Designing a nanobody against a bacterial response regulator

A binder for this site must cover a small nonpolar patch while accommodating the charges around it. The target is a response regulator from Gammaproteobacteria, possibly a single domain of one. At the site, a helix mixes alanines, valines and a tryptophan with arginines and acidic residues, and a neighboring strand and loop add aspartates. Burying such charges is costly unless polar partners replace the water they lose.

Target sequence: MRVLLVEDDPLLGEGVSHTLSREGMSSEWLKEGGNVVASLKHSSFDVLVLDLGLPDMDGIEVLNALRRQGHTLPVLILTARDDISDRVRGLDSGADDYLVKPFDIAELVARLRAWCDVTPVRSAVACRLDLSALIRQGAV

Starting nanobody: QVQLQESGGGLVQPGGSLRLSCAASGSISSFYYMGWYRQPPGKQREWVATITKGGSTYYADSVKGRFAISRDNAKNTVYLQMNDLKPEDTAVYYCNASRRSRNSWGQGTQVTVSS

Modelled complex:
Amino acid sequence: MRVLLVEDDPLLGEGVSHTLSREGMSSEWLKEGGNVVASLKHSSFDVLVLDLGLPDMDGIEVLNALRRQGHTLPVLILTARDDISDRVRGLDSGADDYLVKPFDIAELVARLRAWCDVTPVRSAVACRLDLSALIRQGAV
Amino acid sequence: QVQLQESGGGLVQPGGSLRLSCAASGSISSFYYMGWYRQPPGKQREWVATITKGGSTYYADSVKGRFAISRDNAKNTVYLQMNDLKPEDTAVYYCNASRRSRNSWGQGTQVTVSS
């Protein structure tokens, strides 16, 4: 599974990136929303993890922009507790799930793994590969 | 709309065991995941365990090795087996299930671990 992570907090972003790597996922980490659409054009991603509280723009605007451009990849929103509102739940924003900060990174992994069962067959197979076997073989 | 109802909570001594059940009013086979959260007295709700549609299980570090999540699709029920219970496991336990952009929550069941 290839994850696009958009998170400006350096400790959280590093922690998530490290944990995803240990779980056999690859990730690309952006700290600003303005580069998301360009990254989706240059690389293939299976899922987007998108923080709403970005320094340059509203994360909902990023989501709306990528959907308008025809990107249909699953999106998991990261949000502060006081930002759980009609913007996320009551609006058809095109998001697929959300996690409220603070969250356990293992909880995020569980959510991403759950999506392997509903993603395209190629991505689902990649998500189920044994990380230890891939590391031992040097495939990752 | 799927309704979730937790049961199996109660008072137990430290080191004891309980099995929580979460009965769904409809089929659970279509959920991306189901899981358990807990809210200790005076604290924020925290994640406990998740089971995916494919059957993979995930646990918070504080319960790993002591708790086991499972499901029975024929009974539309998710279970949490809690072993070696400790006073810090005292909380209201909530069942959660998710379909794309739709989360369902139960009303909670109280677990109290006290000598």

Numbering runs sequentially along each chain and follows no antibody scheme. Every structure and every effect on binding here comes from a computer model's assessment of the interface, and none is measured.

At the start, nanobody framework residue Y37 hydrogen bonds to target E107 and R111, while framework W47 rests on target D104, A106 and E107. The binding loops CDR1 and CDR2 face the helix, and CDR3 lies near target D96 to Y98. Each mutant is made from, and compared with, the best design so far, called the incumbent. All substitutions are in the nanobody.

1. The first mutant combines T52->P, Y58->R and N103->S. In CDR2, T52 rests on target A114 and Y58 on target A110 and R113, while N103 in CDR3 grazes target D97 and Y98. Predicted affinity falls sharply, and the starting design stays. No reliable complex emerges, so contacts cannot identify the cause, although proline could distort the loop.

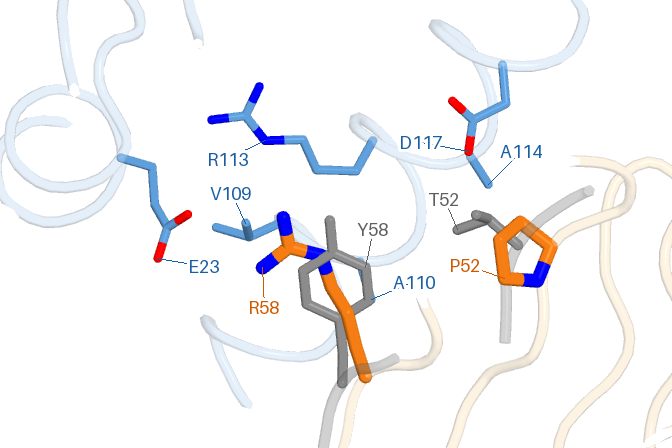
Y58->R and T52->P near target A110, R113 and A114, with old side chains in gray, new ones in orange and target residues in blue. Throughout, dashed lines are the polar contacts of just the one model drawn; only those that persist from model to model count as bonds in the text.

2. Y58->R now comes with N103->R, again changing the ring on target A110 and R113 and the light contact with target D97 and Y98. This mutant scores far below the incumbent and has no dependable binding geometry. The shared Y58->R is a suspect, since it would put a positive charge beside target R113, but neither mutant isolates it.

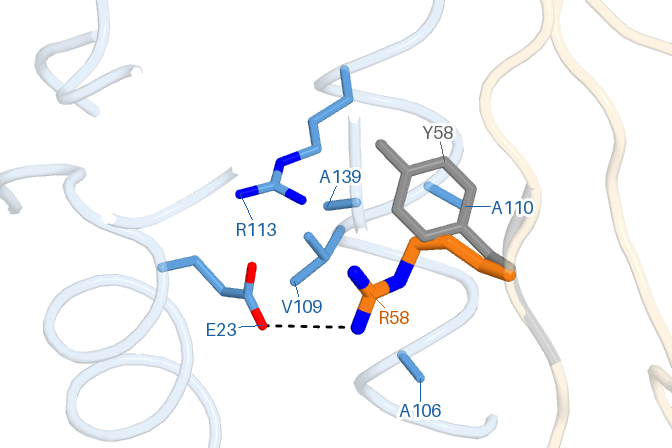
Y58->R beside target V109, A110 and R113.

3. Next come Y32->L, S98->M and S101->G. Y32 in CDR1 lies against target W115 and V118, S98 brushes target D97, and S101 hydrogen bonds to the backbone of target A95 and D96. The combination is computed to be favorable and becomes the incumbent. L32 keeps the tyrosine's partners and adds target A114, M98 packs against target D97, and G101 retains only faint contact with target D96. Better packing may outweigh the lost hydrogen bonds, though the credit cannot be divided.

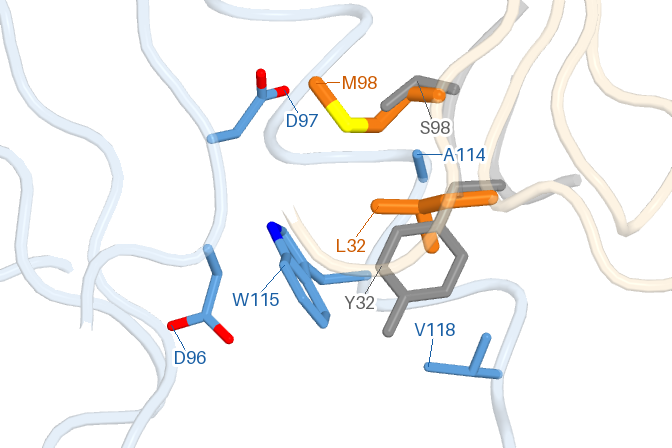
Y32->L and S98->M with target D97, A114, W115 and V118.

4. T52->F replaces a threonine that, in the incumbent, touches target A114 and hydrogen bonds to target D117. The mutant is expected to be a much weaker binder and is dropped. Its placement on the target is uncertain, but the single substitution suggests that a rigid aromatic ring fits poorly this close to the helix.

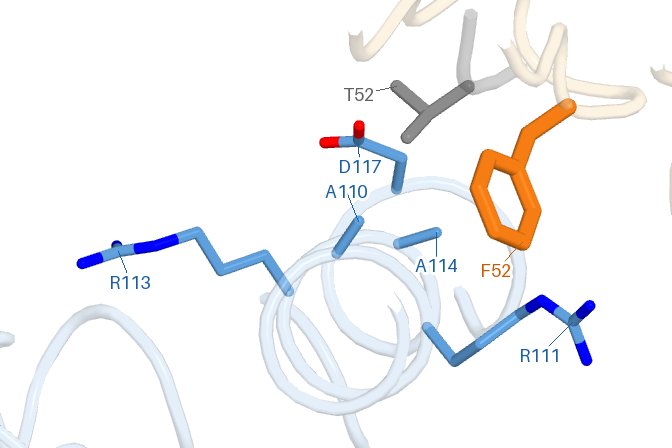
T52->F near target R113, A114 and D117.

5. T52->I is joined by two reversions, L32->Y and M98->S. T52 meets target A114 and D117, L32 covers target A114, W115 and V118, and M98 lies on target D97. Predicted affinity drops steeply, leaving the incumbent in place. No well-defined complex results. The reversions may surrender useful packing, and isoleucine's bulk near the backbone may add strain.

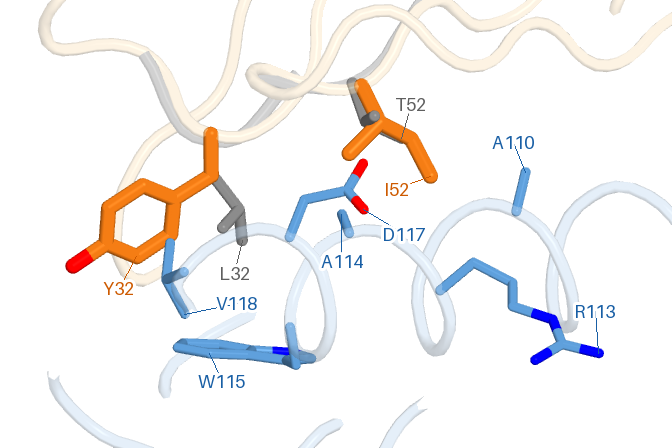
L32->Y and T52->I overlaid on the earlier design's pose, near target A114, W115 and D117.

6. This mutant carries Y33->H, G54->H and R100->F. Y33 hydrogen bonds to target D97 and R111 and packs against them and target A114, whereas G54 and R100 only skim target D117 and D96, respectively. The set is computed to be strongly unfavorable and is discarded. With no trustworthy structure, lost tyrosine packing and crowding at position 54 both remain plausible causes.

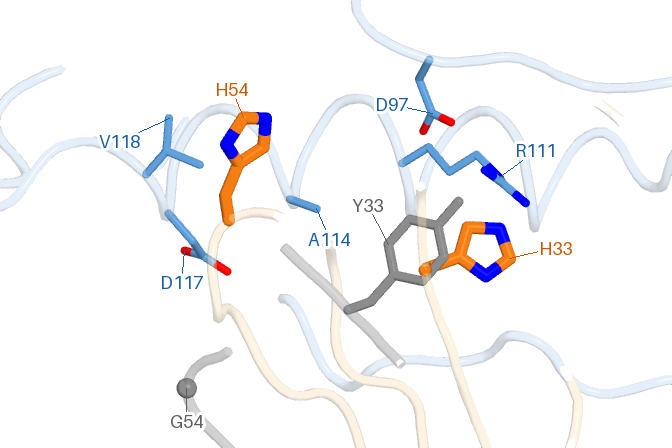
Y33->H and G54->H with target D97, R111 and D117.

7. G54->N adds a polar side chain where glycine just reaches target D117. Predicted affinity is essentially unchanged, so G54 stays. The asparagine makes fuller contact with target D117, suggesting that there is room for a modest neutral residue but little to gain from this contact.

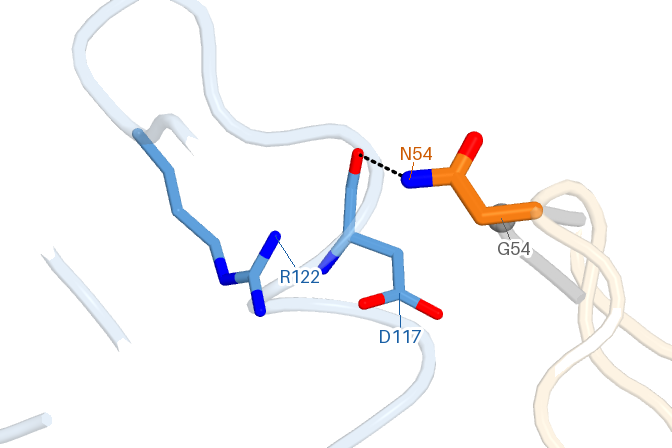
G54->N near target D117 and R122.

8. T50->S, G54->D and G55->L all fall in CDR2. T50 sits on target A110, G54 is near target D117, and G55 has no lasting target contact. The mutant scores below the incumbent and is set aside. S50 nearly loses target A110, and D54 places a negative charge close to target D117. Nanobody Y33 gains contact with target A110 but loses its hydrogen bonds to target R111 and D97, which instead bond to nanobody N96 and N103. Repulsion and looser packing probably contribute to the decline.

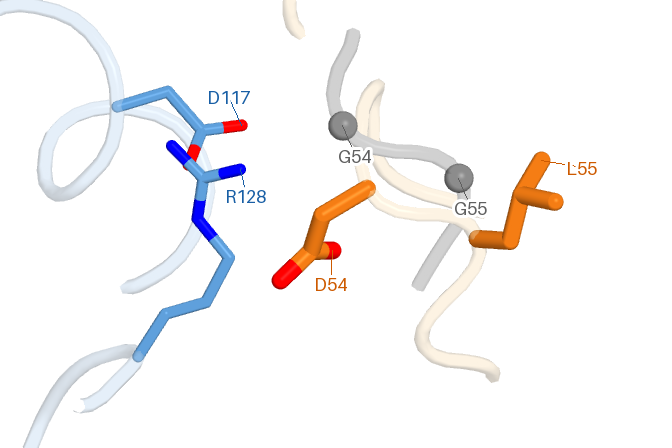
G54->D and G55->L with target D117 and R128.

9. L32->W, T50->P and M98->Y alter the leucine on target A114, W115 and V118, the threonine on target A110 and the methionine on target D97. A far weaker binder is expected, and the incumbent holds. The model cannot place this mutant reliably. The large rings may crowd the interface, or proline may disturb the strand that carries it.

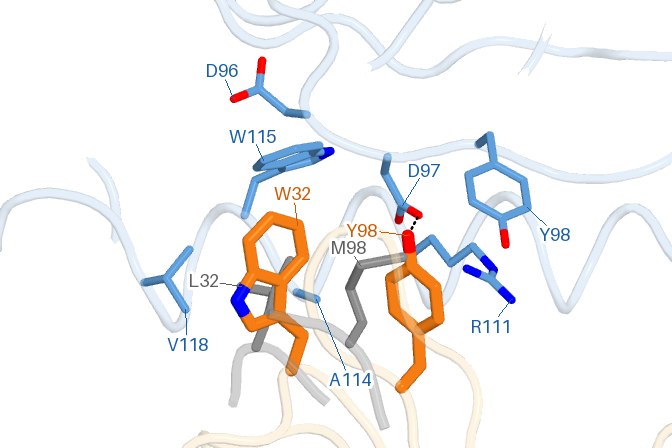
L32->W and M98->Y near target D97, A114 and W115.

10. Here the substitutions are T52->K, Y58->K and G101->V. T52 contacts target A114 and D117, Y58 lies over target A110 and R113, and G101 grazes target D96. Predicted affinity falls a long way, and none is kept. The binding geometry is unresolved, but lysines seem poorly suited to a patch of alanines beside an arginine.

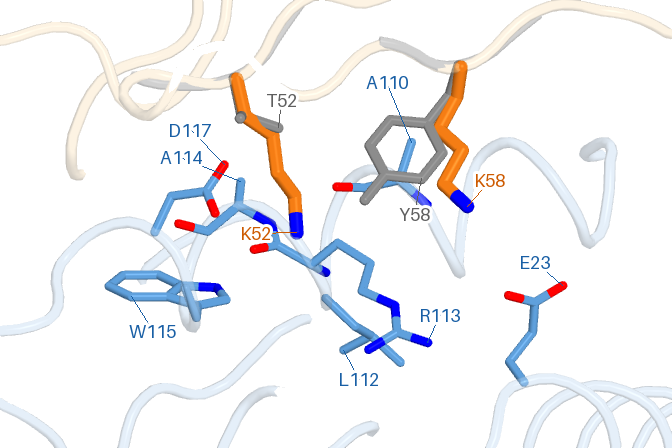
T52->K and Y58->K overlaid on the earlier design's pose, near target A110, R113 and A114.

11. T52->L and G54->A replace the threonine that touches target A114 and bonds to target D117, and the glycine at the edge of that aspartate. Predicted affinity rises, and both pass into the incumbent. L52 gives up the hydrogen bond and packs against target R113 and A114. A54 still only brushes target D117, and nanobody L32 loses contact with target A114. Leucine may reach the nonpolar part of the arginine side chain without phenylalanine's rigid bulk, although alanine could also contribute.

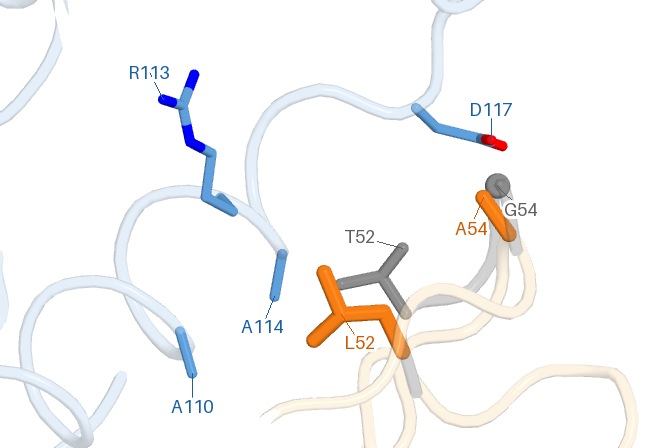
T52->L and G54->A with target R113, A114 and D117.

12. N103->V changes an asparagine that now rests against target Y98. The mutant scores level with the incumbent, so N103 remains. Valine keeps that contact, and nanobody L32 regains target A114. A more hydrophobic side chain alone appears to add little here.

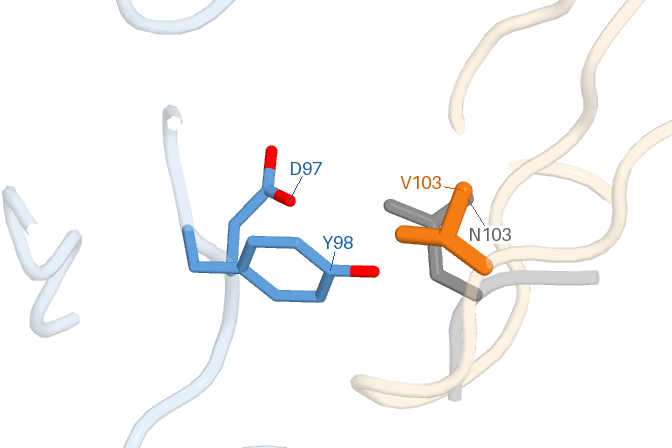
N103->V beside target D97 and Y98.

13. Y33->F removes the hydroxyl that bonds to target D97 and R111, while A54->W enlarges the residue skimming target D117. Together they are computed to be highly unfavorable and are not adopted. No credible complex is available to show whether the missing hydrogen bonds or the bulky indole matters more.

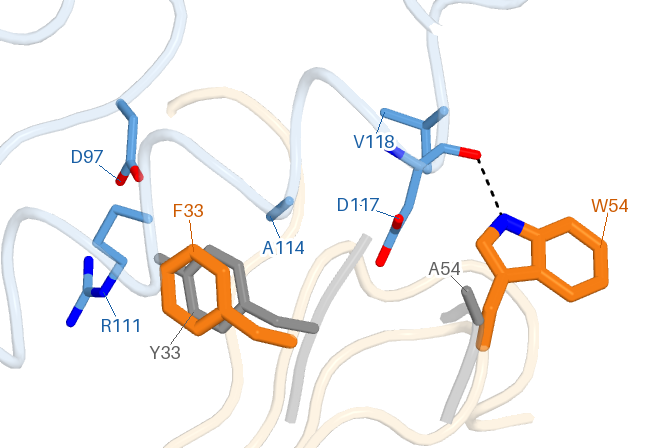
Y33->F and A54->W near target D97, R111 and D117.

14. The next mutant has L52->V, N96->D and G101->A. L52 spans target R113 and A114, N96 has no consistent partner, and G101 lightly touches target L91, A95 and D96. It is expected to be a weaker binder, and the incumbent stands. V52 reaches only target A114, the new aspartate barely meets target R111, and A101 grazes target A95 and D96. The shorter reach at position 52 is one plausible cause.

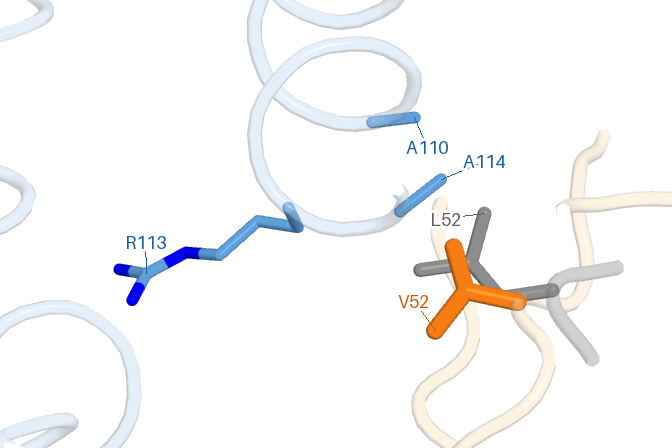
L52->V with target A110, R113 and A114.

15. L32->I is paired with Y33->F. In the incumbent, L32 lies on target W115, and Y33 both packs against and bonds to target D97 and R111. Predicted affinity holds about steady, and neither is carried forward. I32 covers target A114, W115 and V118, F33 contacts target D97, R111 and A114, and nanobody M98 gains target W115. Extra packing may offset the lost hydrogen bonds, which makes A54->W the likelier problem in mutant 13.

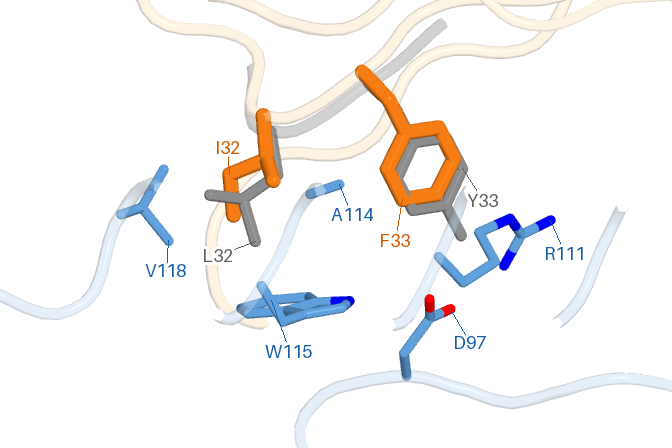
Y33->F and L32->I among target D97, R111, A114 and W115.

16. L32->G, L52->H and G101->L replace the leucine on target W115, the leucine on target R113 and A114, and the glycine close to target L91, A95 and D96. This mutant scores far below the incumbent and is rejected. Its orientation is uncertain, but it probably loses nonpolar contact with the helix and may crowd the target's loop.

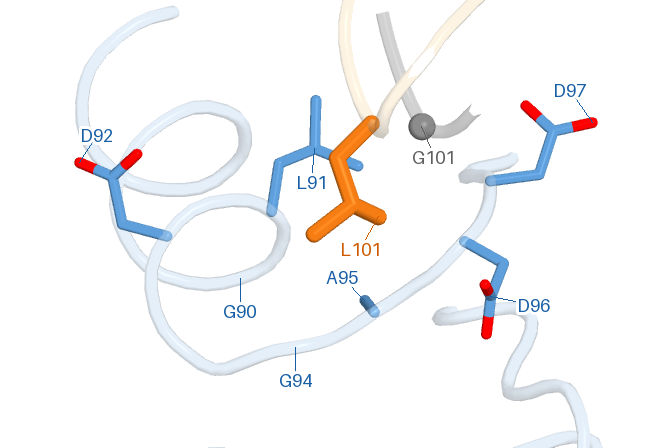
G101->L overlaid on the earlier design's pose, near target L91, A95 and D96.

17. N103->H puts an imidazole ring in place of the amide lying against target Y98. The substitution is computed to be favorable and enters the incumbent. H103 keeps that contact and adds a hydrogen bond to target D97, while nanobody L32 recovers target A114. Valine gives the same recovery without a predicted gain, so histidine's ability to both pack and hydrogen bond is the likely advantage.

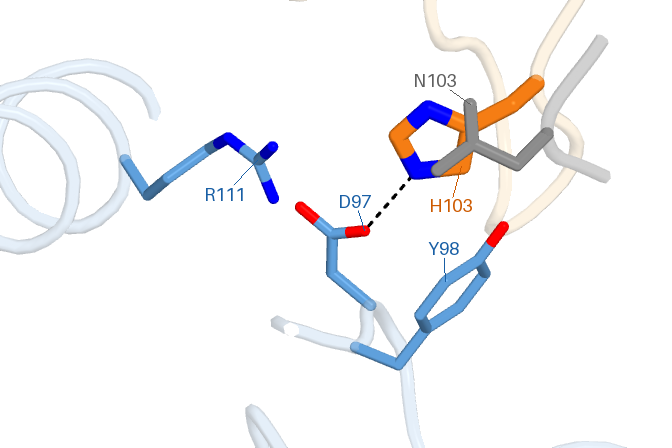
N103->H with target D97, Y98 and R111.

18. L52->F, Y58->S and M98->Q change the leucine on target R113 and A114, the tyrosine on target A110 and R113, and the methionine on target D97. Predicted affinity falls heavily, and the incumbent is retained. The model finds no convincing arrangement. Phenylalanine at 52 is unfavorable alone in mutant 4, and removing the ring at 58 may compound the loss.

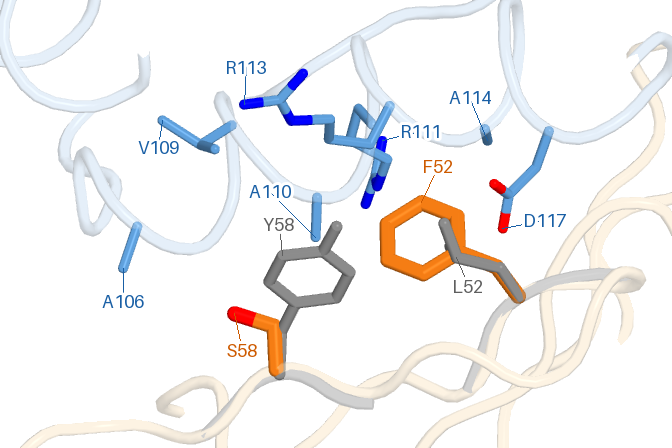
L52->F and Y58->S overlaid on the earlier design's pose, near target A110, R113 and A114.

The best design overall is mutant 17, which carries Y32->L, T52->L, G54->A, S98->M, S101->G and N103->H. It is expected to be a much stronger binder than the starting nanobody, and its interface is predicted with confidence.

Final nanobody: QVQLQESGGGLVQPGGSLRLSCAASGSISSFLYMGWYRQPPGKQREWVATILKAGSTYYADSVKGRFAISRDNAKNTVYLQMNDLKPEDTAVYYCNAMRRGRHSWGQGTQVTVSS

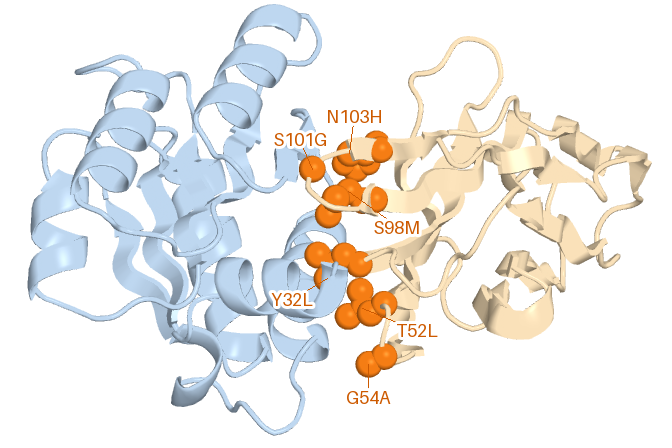
The final complex, with the target in pale blue, the nanobody in pale orange and side chains that differ from the start as orange spheres.

For this target, the predictions favor medium-sized nonpolar side chains over the helix and hydrogen-bonding partners for the charges beside it. Leucine at nanobody position 32 covers target A114, W115 and V118, and leucine at 52 spans target R113 and A114. Nanobody T50 and Y58 cover target A110, with the tyrosine also reaching target R113. Every mutant that replaces either scores lower, although each has other substitutions too.

On the polar side, nanobody Y33 bonds to target D97 and R111, though phenylalanine is tolerated there alongside I32. Nanobody M98 packs against target D97, H103 bonds to that aspartate while resting on target Y98, and G101 makes a backbone hydrogen bond with target D96. Framework Y37 and W47 keep their contacts around target E107, and framework Q44 bonds to target R81, but no mutant tests these positions.

The predictions argue most directly against phenylalanine at nanobody position 52. Less certainly, because the evidence comes from combined substitutions, they favor keeping position 54 small and neutral, and avoiding proline in CDR2, positive charges near target R113 and a negative charge beside target D117.